# Nanobody design review: protein archease

The target is a eukaryotic protein archease, possibly a single domain of it.

Target sequence: MFIGGDTLEEAFEQVAMSMFGYMTEIDKVDILMSQDIEADGHDMLSLLFHFLDEFLYVFSAEPYFIAKKVKILSFDRENFKIKARGYGEIFDLDKHPQGTEVKAITYSNMQVHENEDKCELFVIIDI

Starting nanobody, numbered sequentially along the chain rather than by an antibody scheme: QVQLQESGGGLVQPGGSLRLSCAASGTILADNNMGWYRQAPGKERELVASIRRRGSTLYAESVEGRFTISRDNVKNTLYLQMNSLKPEDTAMYYCRDETEKSWGQGTQVTVSS

All structures and binding outcomes here are computed predictions, not measurements.

## 1. T57S

This trial shortens the binder's Thr57, a CDR2 residue whose backbone hydrogen-bonds to target Gln35 and to the backbone of target Asp36. Next to the baseline (the best design so far, here the starting nanobody), the T57S variant is predicted to bind about equally well. Serine keeps the same bonds, suggesting that threonine's methyl group contributes little. The baseline stays unchanged.

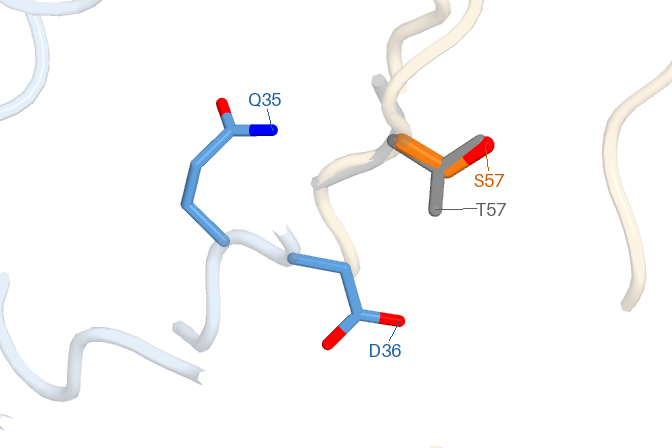
T57S beside target Gln35 and Asp36, with the old side chain gray, the new one orange and target residues blue. Dashes in these pictures mark polar contacts in a single prediction; the text follows the consensus of the predictions, so the two can differ.

## 2. R52K

The binder's Arg52, in CDR2, rests against target Tyr57, Val58 and Pro63, and hydrogen-bonds to Gln35 and the backbones of Val58, Ala61 and Glu62. R52K makes predicted binding little different. Lysine still lies against target Tyr57 and Val58 and bonds to the backbones of Ala61 and Pro63. Binder Glu98 gains contact with target Pro63, while binder Glu61 stops packing against target Leu32. Another long, positive side chain apparently does a similar job, but Arg52 stays.

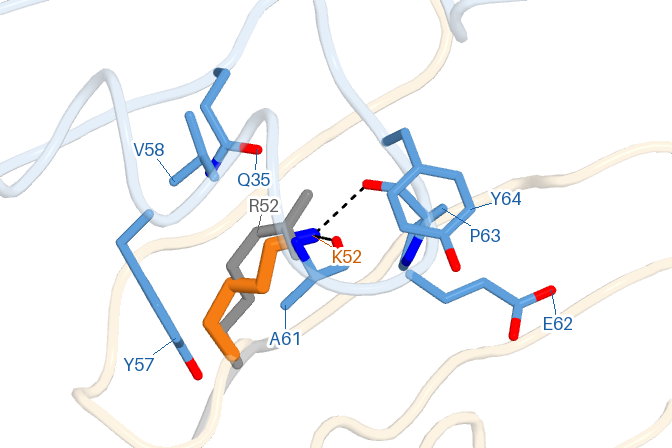
R52K among target Gln35, Tyr57, Val58 and Ala61 through Tyr64.

## 3. S56Y

The binder's Ser56, also in CDR2, only grazes target Gln35, Asp36 and Val58. Swapped into the baseline, S56Y is expected to impair binding. The variant cannot be placed on the target with confidence, so its contacts are unknown. An aromatic ring may need more room than this site offers.

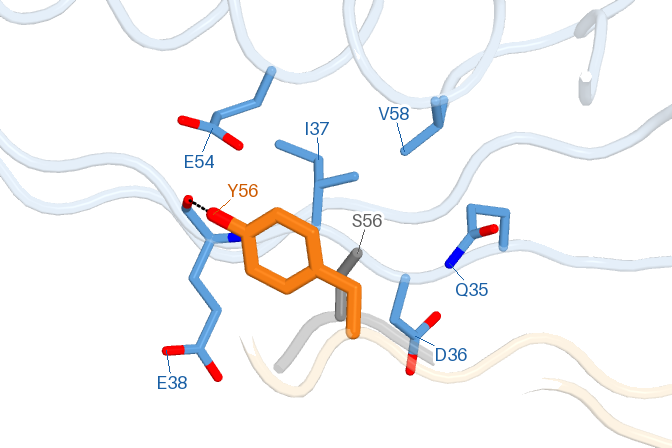
S56Y near target Gln35, Asp36, Glu54 and Val58.

## 4. S50M

The binder's Ser50, at the start of CDR2, makes marginal contact with target Pro63. Next to the baseline, the S50M variant is predicted to bind far worse. No reliable pose emerges. Methionine could in principle cover a proline ring, and the contacts leave the loss unexplained.

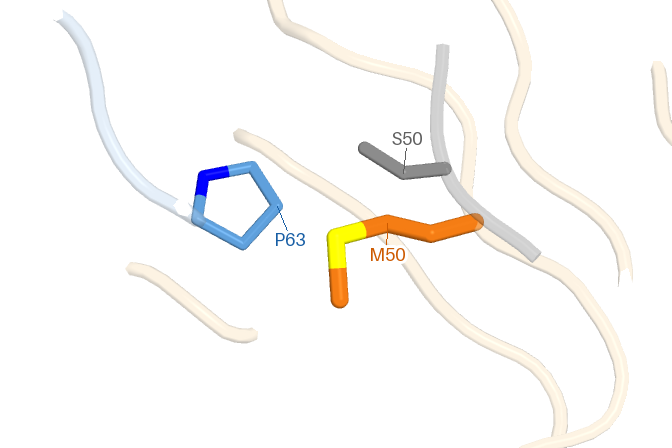
S50M beside target Pro63.

## 5. N33Y

In CDR1, the binder's Asn33 hydrogen-bonds to the backbone of target Glu62. N33Y makes predicted binding much weaker. The modelled complex is too uncertain to interpret, but tyrosine probably cannot reproduce a bond made by a short amide, and its ring may crowd the target loop.

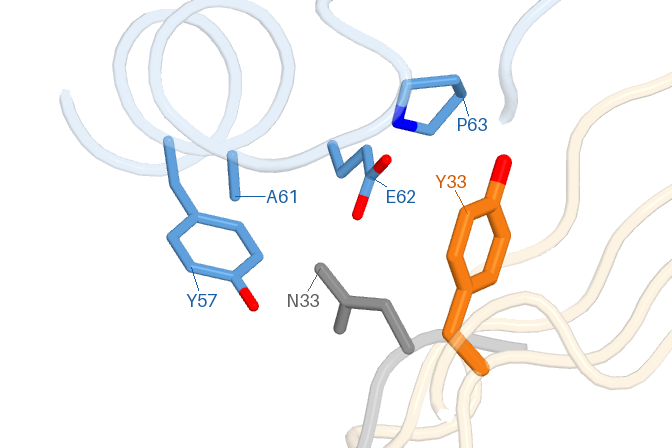
N33Y near target Tyr57, Ala61, Glu62 and Pro63.

## 6. R54L

The binder's Arg54, in CDR2, forms a salt bridge with target Glu54 and leans on target Tyr57, both helical residues. Swapped into the baseline, R54L impairs computed binding. Leucine finds no consistent contact, and binder Arg52 loses its packing against target Pro63. The position likely needs arginine's reach and charge, which a shorter hydrocarbon cannot supply.

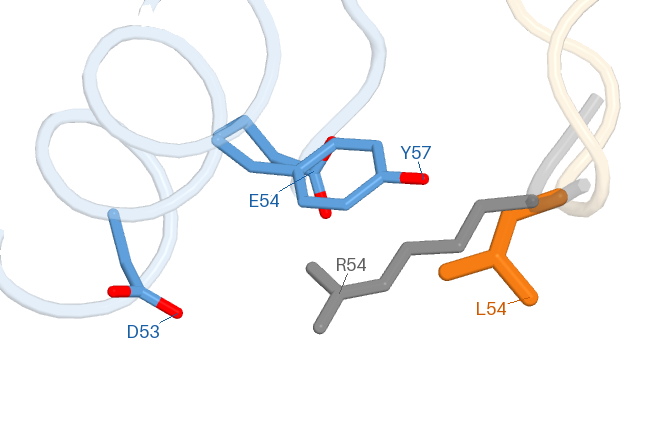
R54L facing target Asp53, Glu54 and Tyr57.

## 7. L58N

The binder's Leu58, in CDR2, nestles against target Met33, Gln35 and Phe65. Next to the baseline, the L58N variant is expected to bind far worse. Its position on the target becomes uncertain. Asparagine is close to leucine in size, so the likely problem is a polar amide on a largely hydrophobic patch.

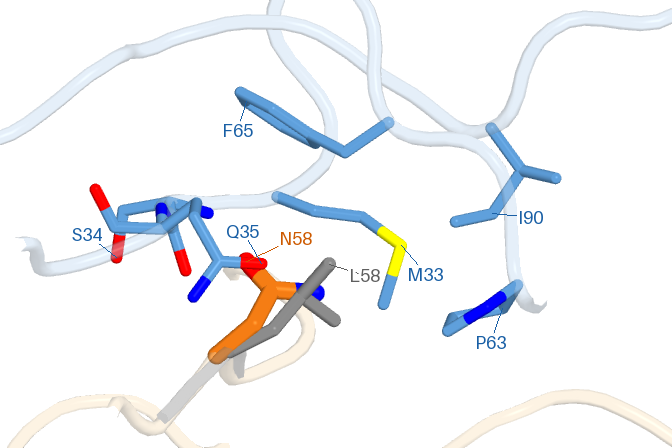
L58N overlaid on the earlier design's pose, near target Met33, Gln35, Phe65 and Ile90.

## 8. S50Y

Tyrosine replaces the binder's Ser50, which just brushes target Pro63. S50Y leaves predicted binding about the same. The ring lies against target Glu62 and Pro63, and binder Leu58 reaches target Ile90. However, binder Asn33 loses its bond to target Glu62, and binder framework residue Leu47 loses target Pro63 and Ile90. Gains and losses seem to cancel, and Ser50 stays. Since tyrosine is tolerated, size alone cannot explain the methionine result.

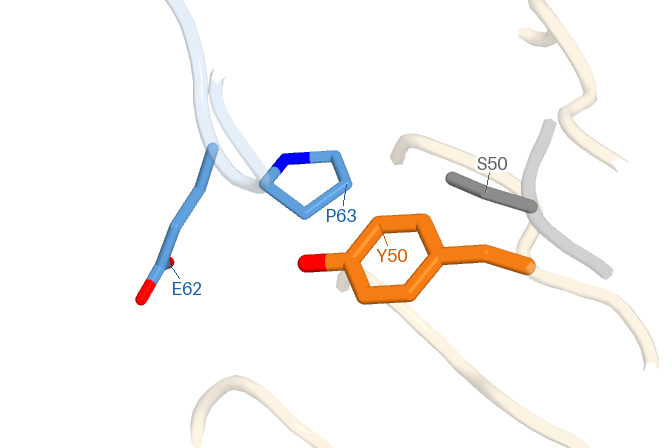
S50Y beside target Glu62 and Pro63.

## 9. N33V

Valine takes the place of the binder's Asn33, the hydrogen-bond partner of target Glu62's backbone. Swapped into the baseline, N33V is predicted to impair binding. Valine only skims target Glu62, and binder Leu47 loses contact with target Pro63. With both a compact and a bulky replacement faring poorly, the amide's hydrogen bond probably matters.

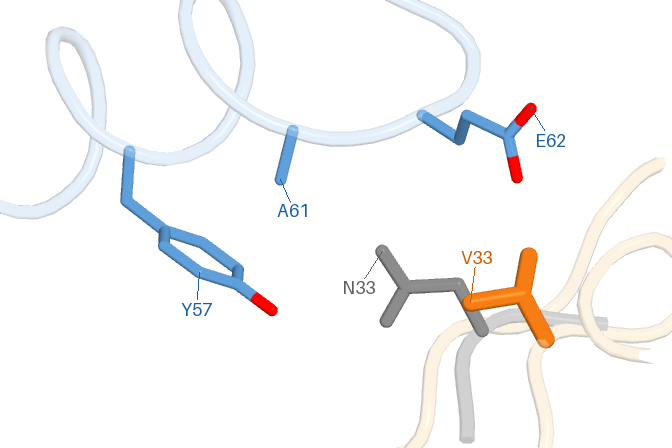
N33V near target Tyr57, Ala61 and Glu62.

## 10. R52P

Proline replaces the binder's Arg52, which spans target Gln35, the helix at Tyr57 and Val58, and the following loop. Next to the baseline, the R52P variant is predicted to bind much worse. No dependable pose is found. Unlike lysine, proline has neither reach nor a hydrogen-bond donor, and it may also distort CDR2.

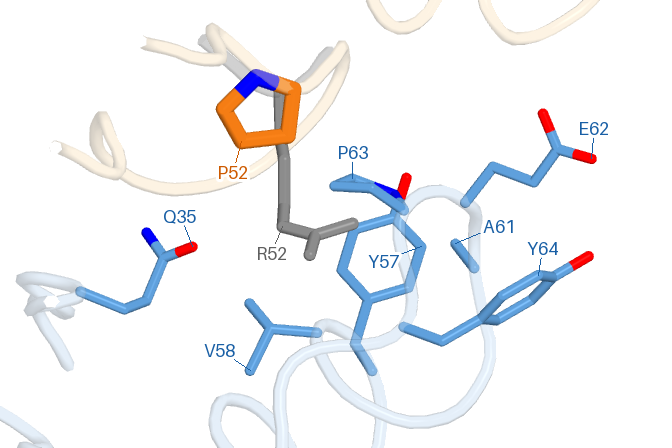
R52P among target Gln35, Tyr57, Val58 and Ala61 through Tyr64.

## 11. S56I

Isoleucine replaces the binder's Ser56, which lightly touches target Gln35, Asp36 and Val58. S56I makes expected binding far weaker. As with tyrosine, the binder's placement is unresolved. Both results suggest that a small residue suits this position, whether for lack of space or because of the shape of the CDR2 turn.

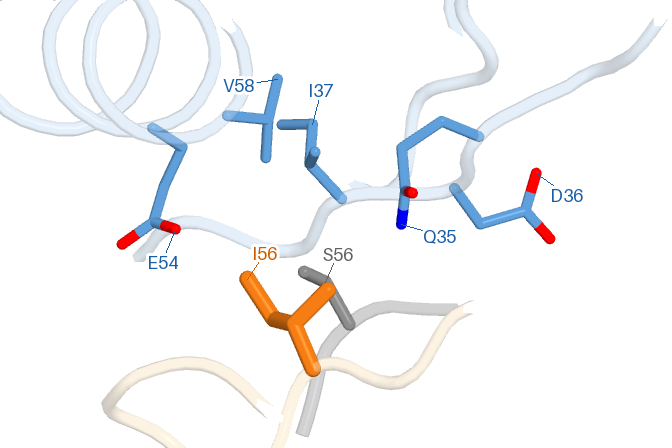
S56I near target Gln35, Asp36, Glu54 and Val58.

## 12. T57H

Histidine replaces the binder's Thr57, which engages target Gln35 and Asp36 through its backbone. Swapped into the baseline, T57H boosts predicted binding and is carried forward. The backbone bonds persist, and the gains appear in neighboring residues. Binder Ser56 now hydrogen-bonds to target Gln35, while binder Arg52 adds packing against Gln35 and a bond to target Pro63's backbone. Histidine may help indirectly, by seating CDR2 more snugly.

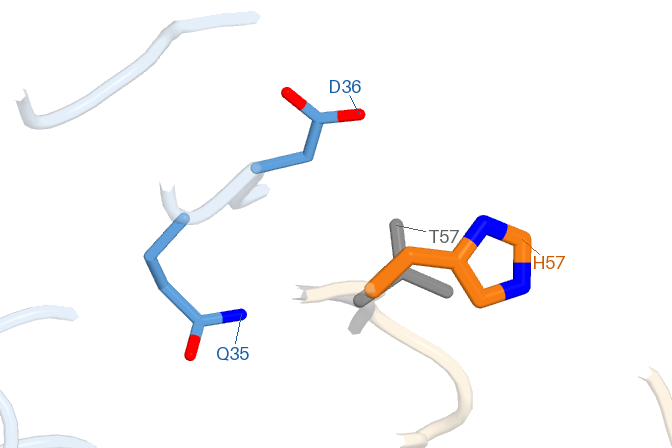
T57H beside target Gln35 and Asp36.

## 13. L58R

Arginine replaces the binder's Leu58, which sits against target Met33, Gln35 and Phe65. Next to the baseline, now carrying His57, the L58R variant is computed to bind far worse. It yields no trustworthy pose. Burying a charge against methionine and phenylalanine is probably costly, consistent with the result for polar asparagine.

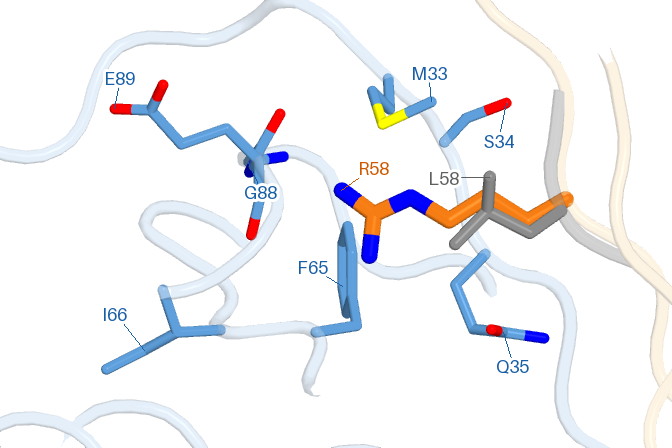
L58R overlaid on the earlier design's pose, near target Met33, Gln35 and Phe65.

## 14. Y59F

This substitution removes the hydroxyl from the binder's Tyr59, a CDR2 residue that pairs backbone to backbone with target Ser34. Y59F makes predicted binding stronger, and Phe59 joins His57 in the baseline. The backbone bond remains and no new contact appears. The hydroxyl seems dispensable, but the contacts do not explain the gain.

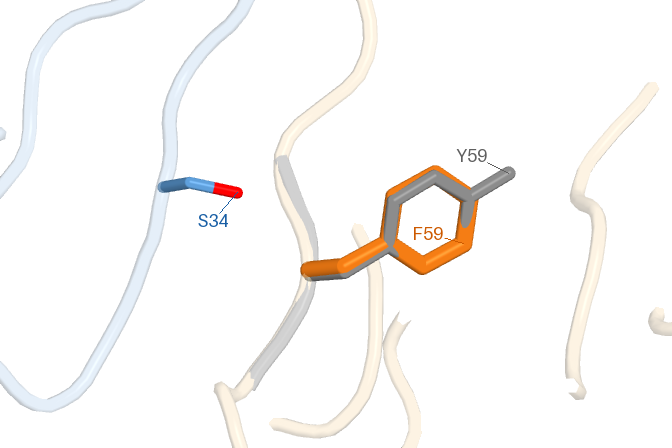
Y59F beside target Ser34.

## 15. R52Y

The binder's Arg52 now packs against target Gln35, Tyr57, Val58 and Pro63, and hydrogen-bonds to Gln35 and the backbones of Val58, Ala61 and Pro63. Swapped into the baseline, R52Y does not appreciably alter predicted binding. Tyrosine extends the packing to target Ala61 and Glu62 but keeps only the bond to Val58, and binder Glu98 loses contact with target Pro63. Broader packing seems to offset the lost bonds, so positive charge looks optional. Arg52 is retained.

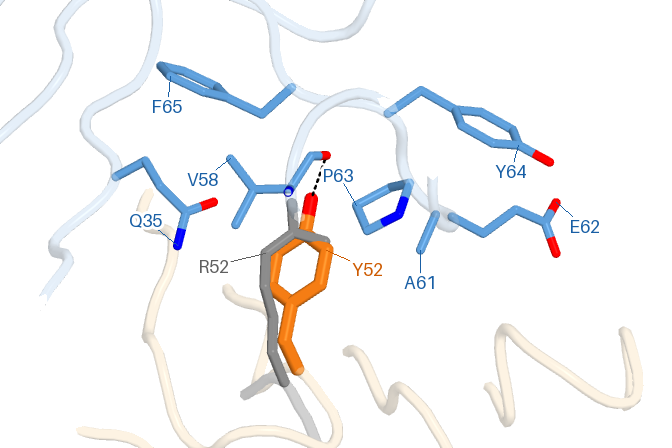
R52Y among target Gln35, Val58 and Ala61 through Phe65.

## 16. E98R

In CDR3, the binder's Glu98 lies against target Glu62 and Pro63, putting like charges close together. Next to the baseline, the E98R variant is predicted to bind far worse. No convincing pose is obtained. Charge reversal should relieve the repulsion, so the cause may be arginine's length or its closeness to the binder's own positive residues.

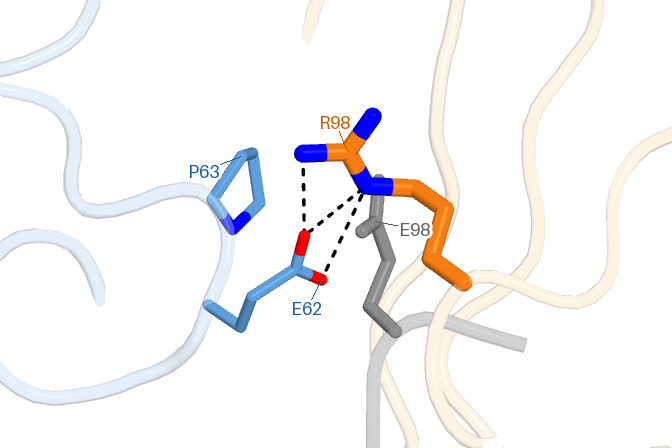
E98R beside target Glu62 and Pro63.

## 17. L58N

Asparagine again replaces the binder's Leu58 against target Met33, Gln35 and Phe65, this time alongside His57 and Phe59. L58N makes predicted binding far weaker. The pose is once more uncertain. The improvements on either side apparently cannot compensate for losing this hydrophobic contact.

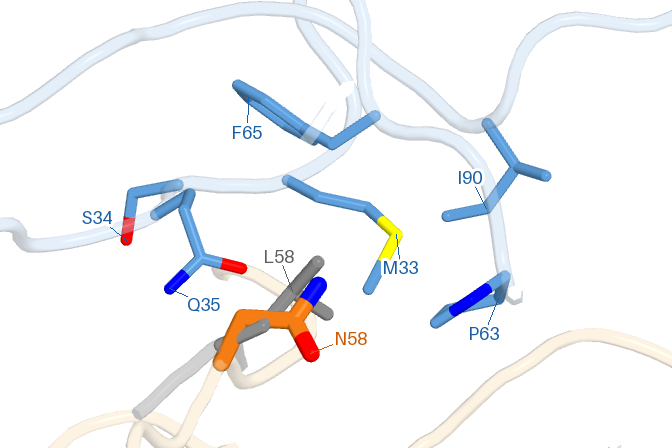
L58N near target Met33, Gln35, Phe65 and Ile90.

## 18. E98A

Alanine replaces the binder's Glu98, whose side chain touches target Pro63 and the similarly charged Glu62. Swapped into the baseline, E98A is predicted to boost binding and is kept. Alanine still contacts target Glu62, which gains a salt bridge with binder Lys101. On the binder, Ser50 loses packing against target Pro63, Arg52 its bond to that residue's backbone, and Arg54 its packing against target Tyr57. Removing the repulsion without adding bulk likely outweighs these losses, a reading that also fits the arginine result.

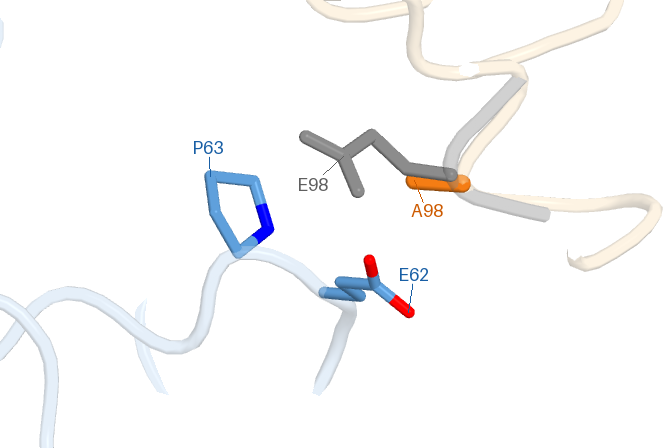
E98A beside target Glu62 and Pro63.

## 19. S50E

Glutamate replaces the binder's Ser50, which has only slight contact with target Pro63. Next to the baseline, the S50E variant is expected to bind far worse. Glutamate does pack against target Pro63, and binder Arg54 gains a salt bridge with target Asp53 and contact with Tyr57, while binder Arg52 loses packing against target Gln35. These shifts do not account for so large a drop. A partly buried negative charge near target Glu62 is a plausible cause.

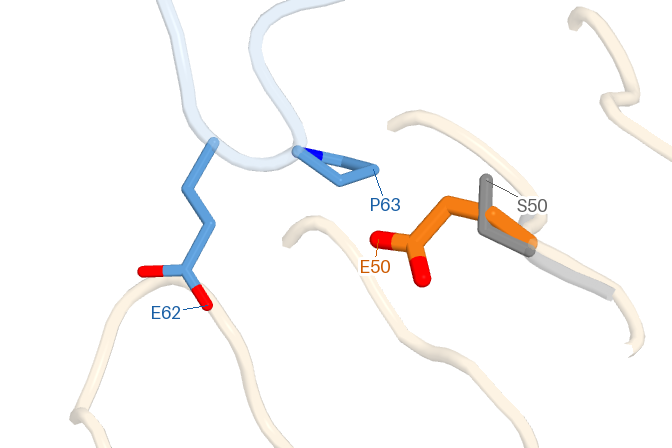
S50E beside target Glu62 and Pro63.

## The resulting design

The best design is T57H + Y59F + E98A. It is predicted to bind far better than the starting nanobody, with a confidently modelled interface.

Final sequence: QVQLQESGGGLVQPGGSLRLSCAASGTILADNNMGWYRQAPGKERELVASIRRRGSHLFAESVEGRFTISRDNVKNTLYLQMNSLKPEDTAMYYCRDATEKSWGQGTQVTVSS

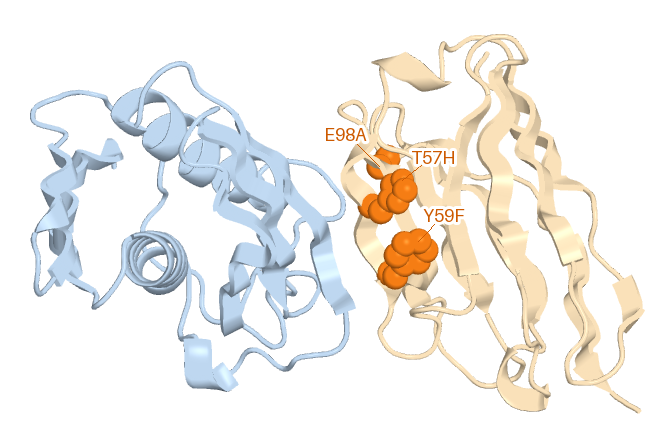
The final complex, with the target pale blue, the binder pale orange and the side chains that differ from the start as orange spheres.

## What this target wants

The predictions favor a binder that pairs with the target's backbone from Leu32 to Asp36, here through binder His57, Phe59 and Glu61. Histidine and phenylalanine are the preferred side chains at 57 and 59, although they appear to help indirectly. Between them, binder position 58 should stay hydrophobic, with leucine covering target Met33 and Phe65. Binder Leu47 adds nonpolar contact nearby, though it is not varied in these trials.

Toward the target helix, binder position 52 favors a long or large side chain that can both pack and hydrogen-bond, with arginine, lysine and tyrosine performing similarly. Binder Arg54 supplies the charge partner for target Glu54, and small binder Ser56 bonds to target Gln35.

Around target Glu62, the models favor binder Asn33 for its backbone bond and a small, neutral residue at binder position 98. In the final model, binder Arg96 and Lys101 form the salt bridges to this glutamate. Binder position 50 accepts serine or tyrosine.

On the binder, the predictions argue against polar or charged residues at 58, proline at 52, leucine at 54, bulky residues at 56, valine or tyrosine at 33, methionine or glutamate at 50, and glutamate or especially arginine at 98.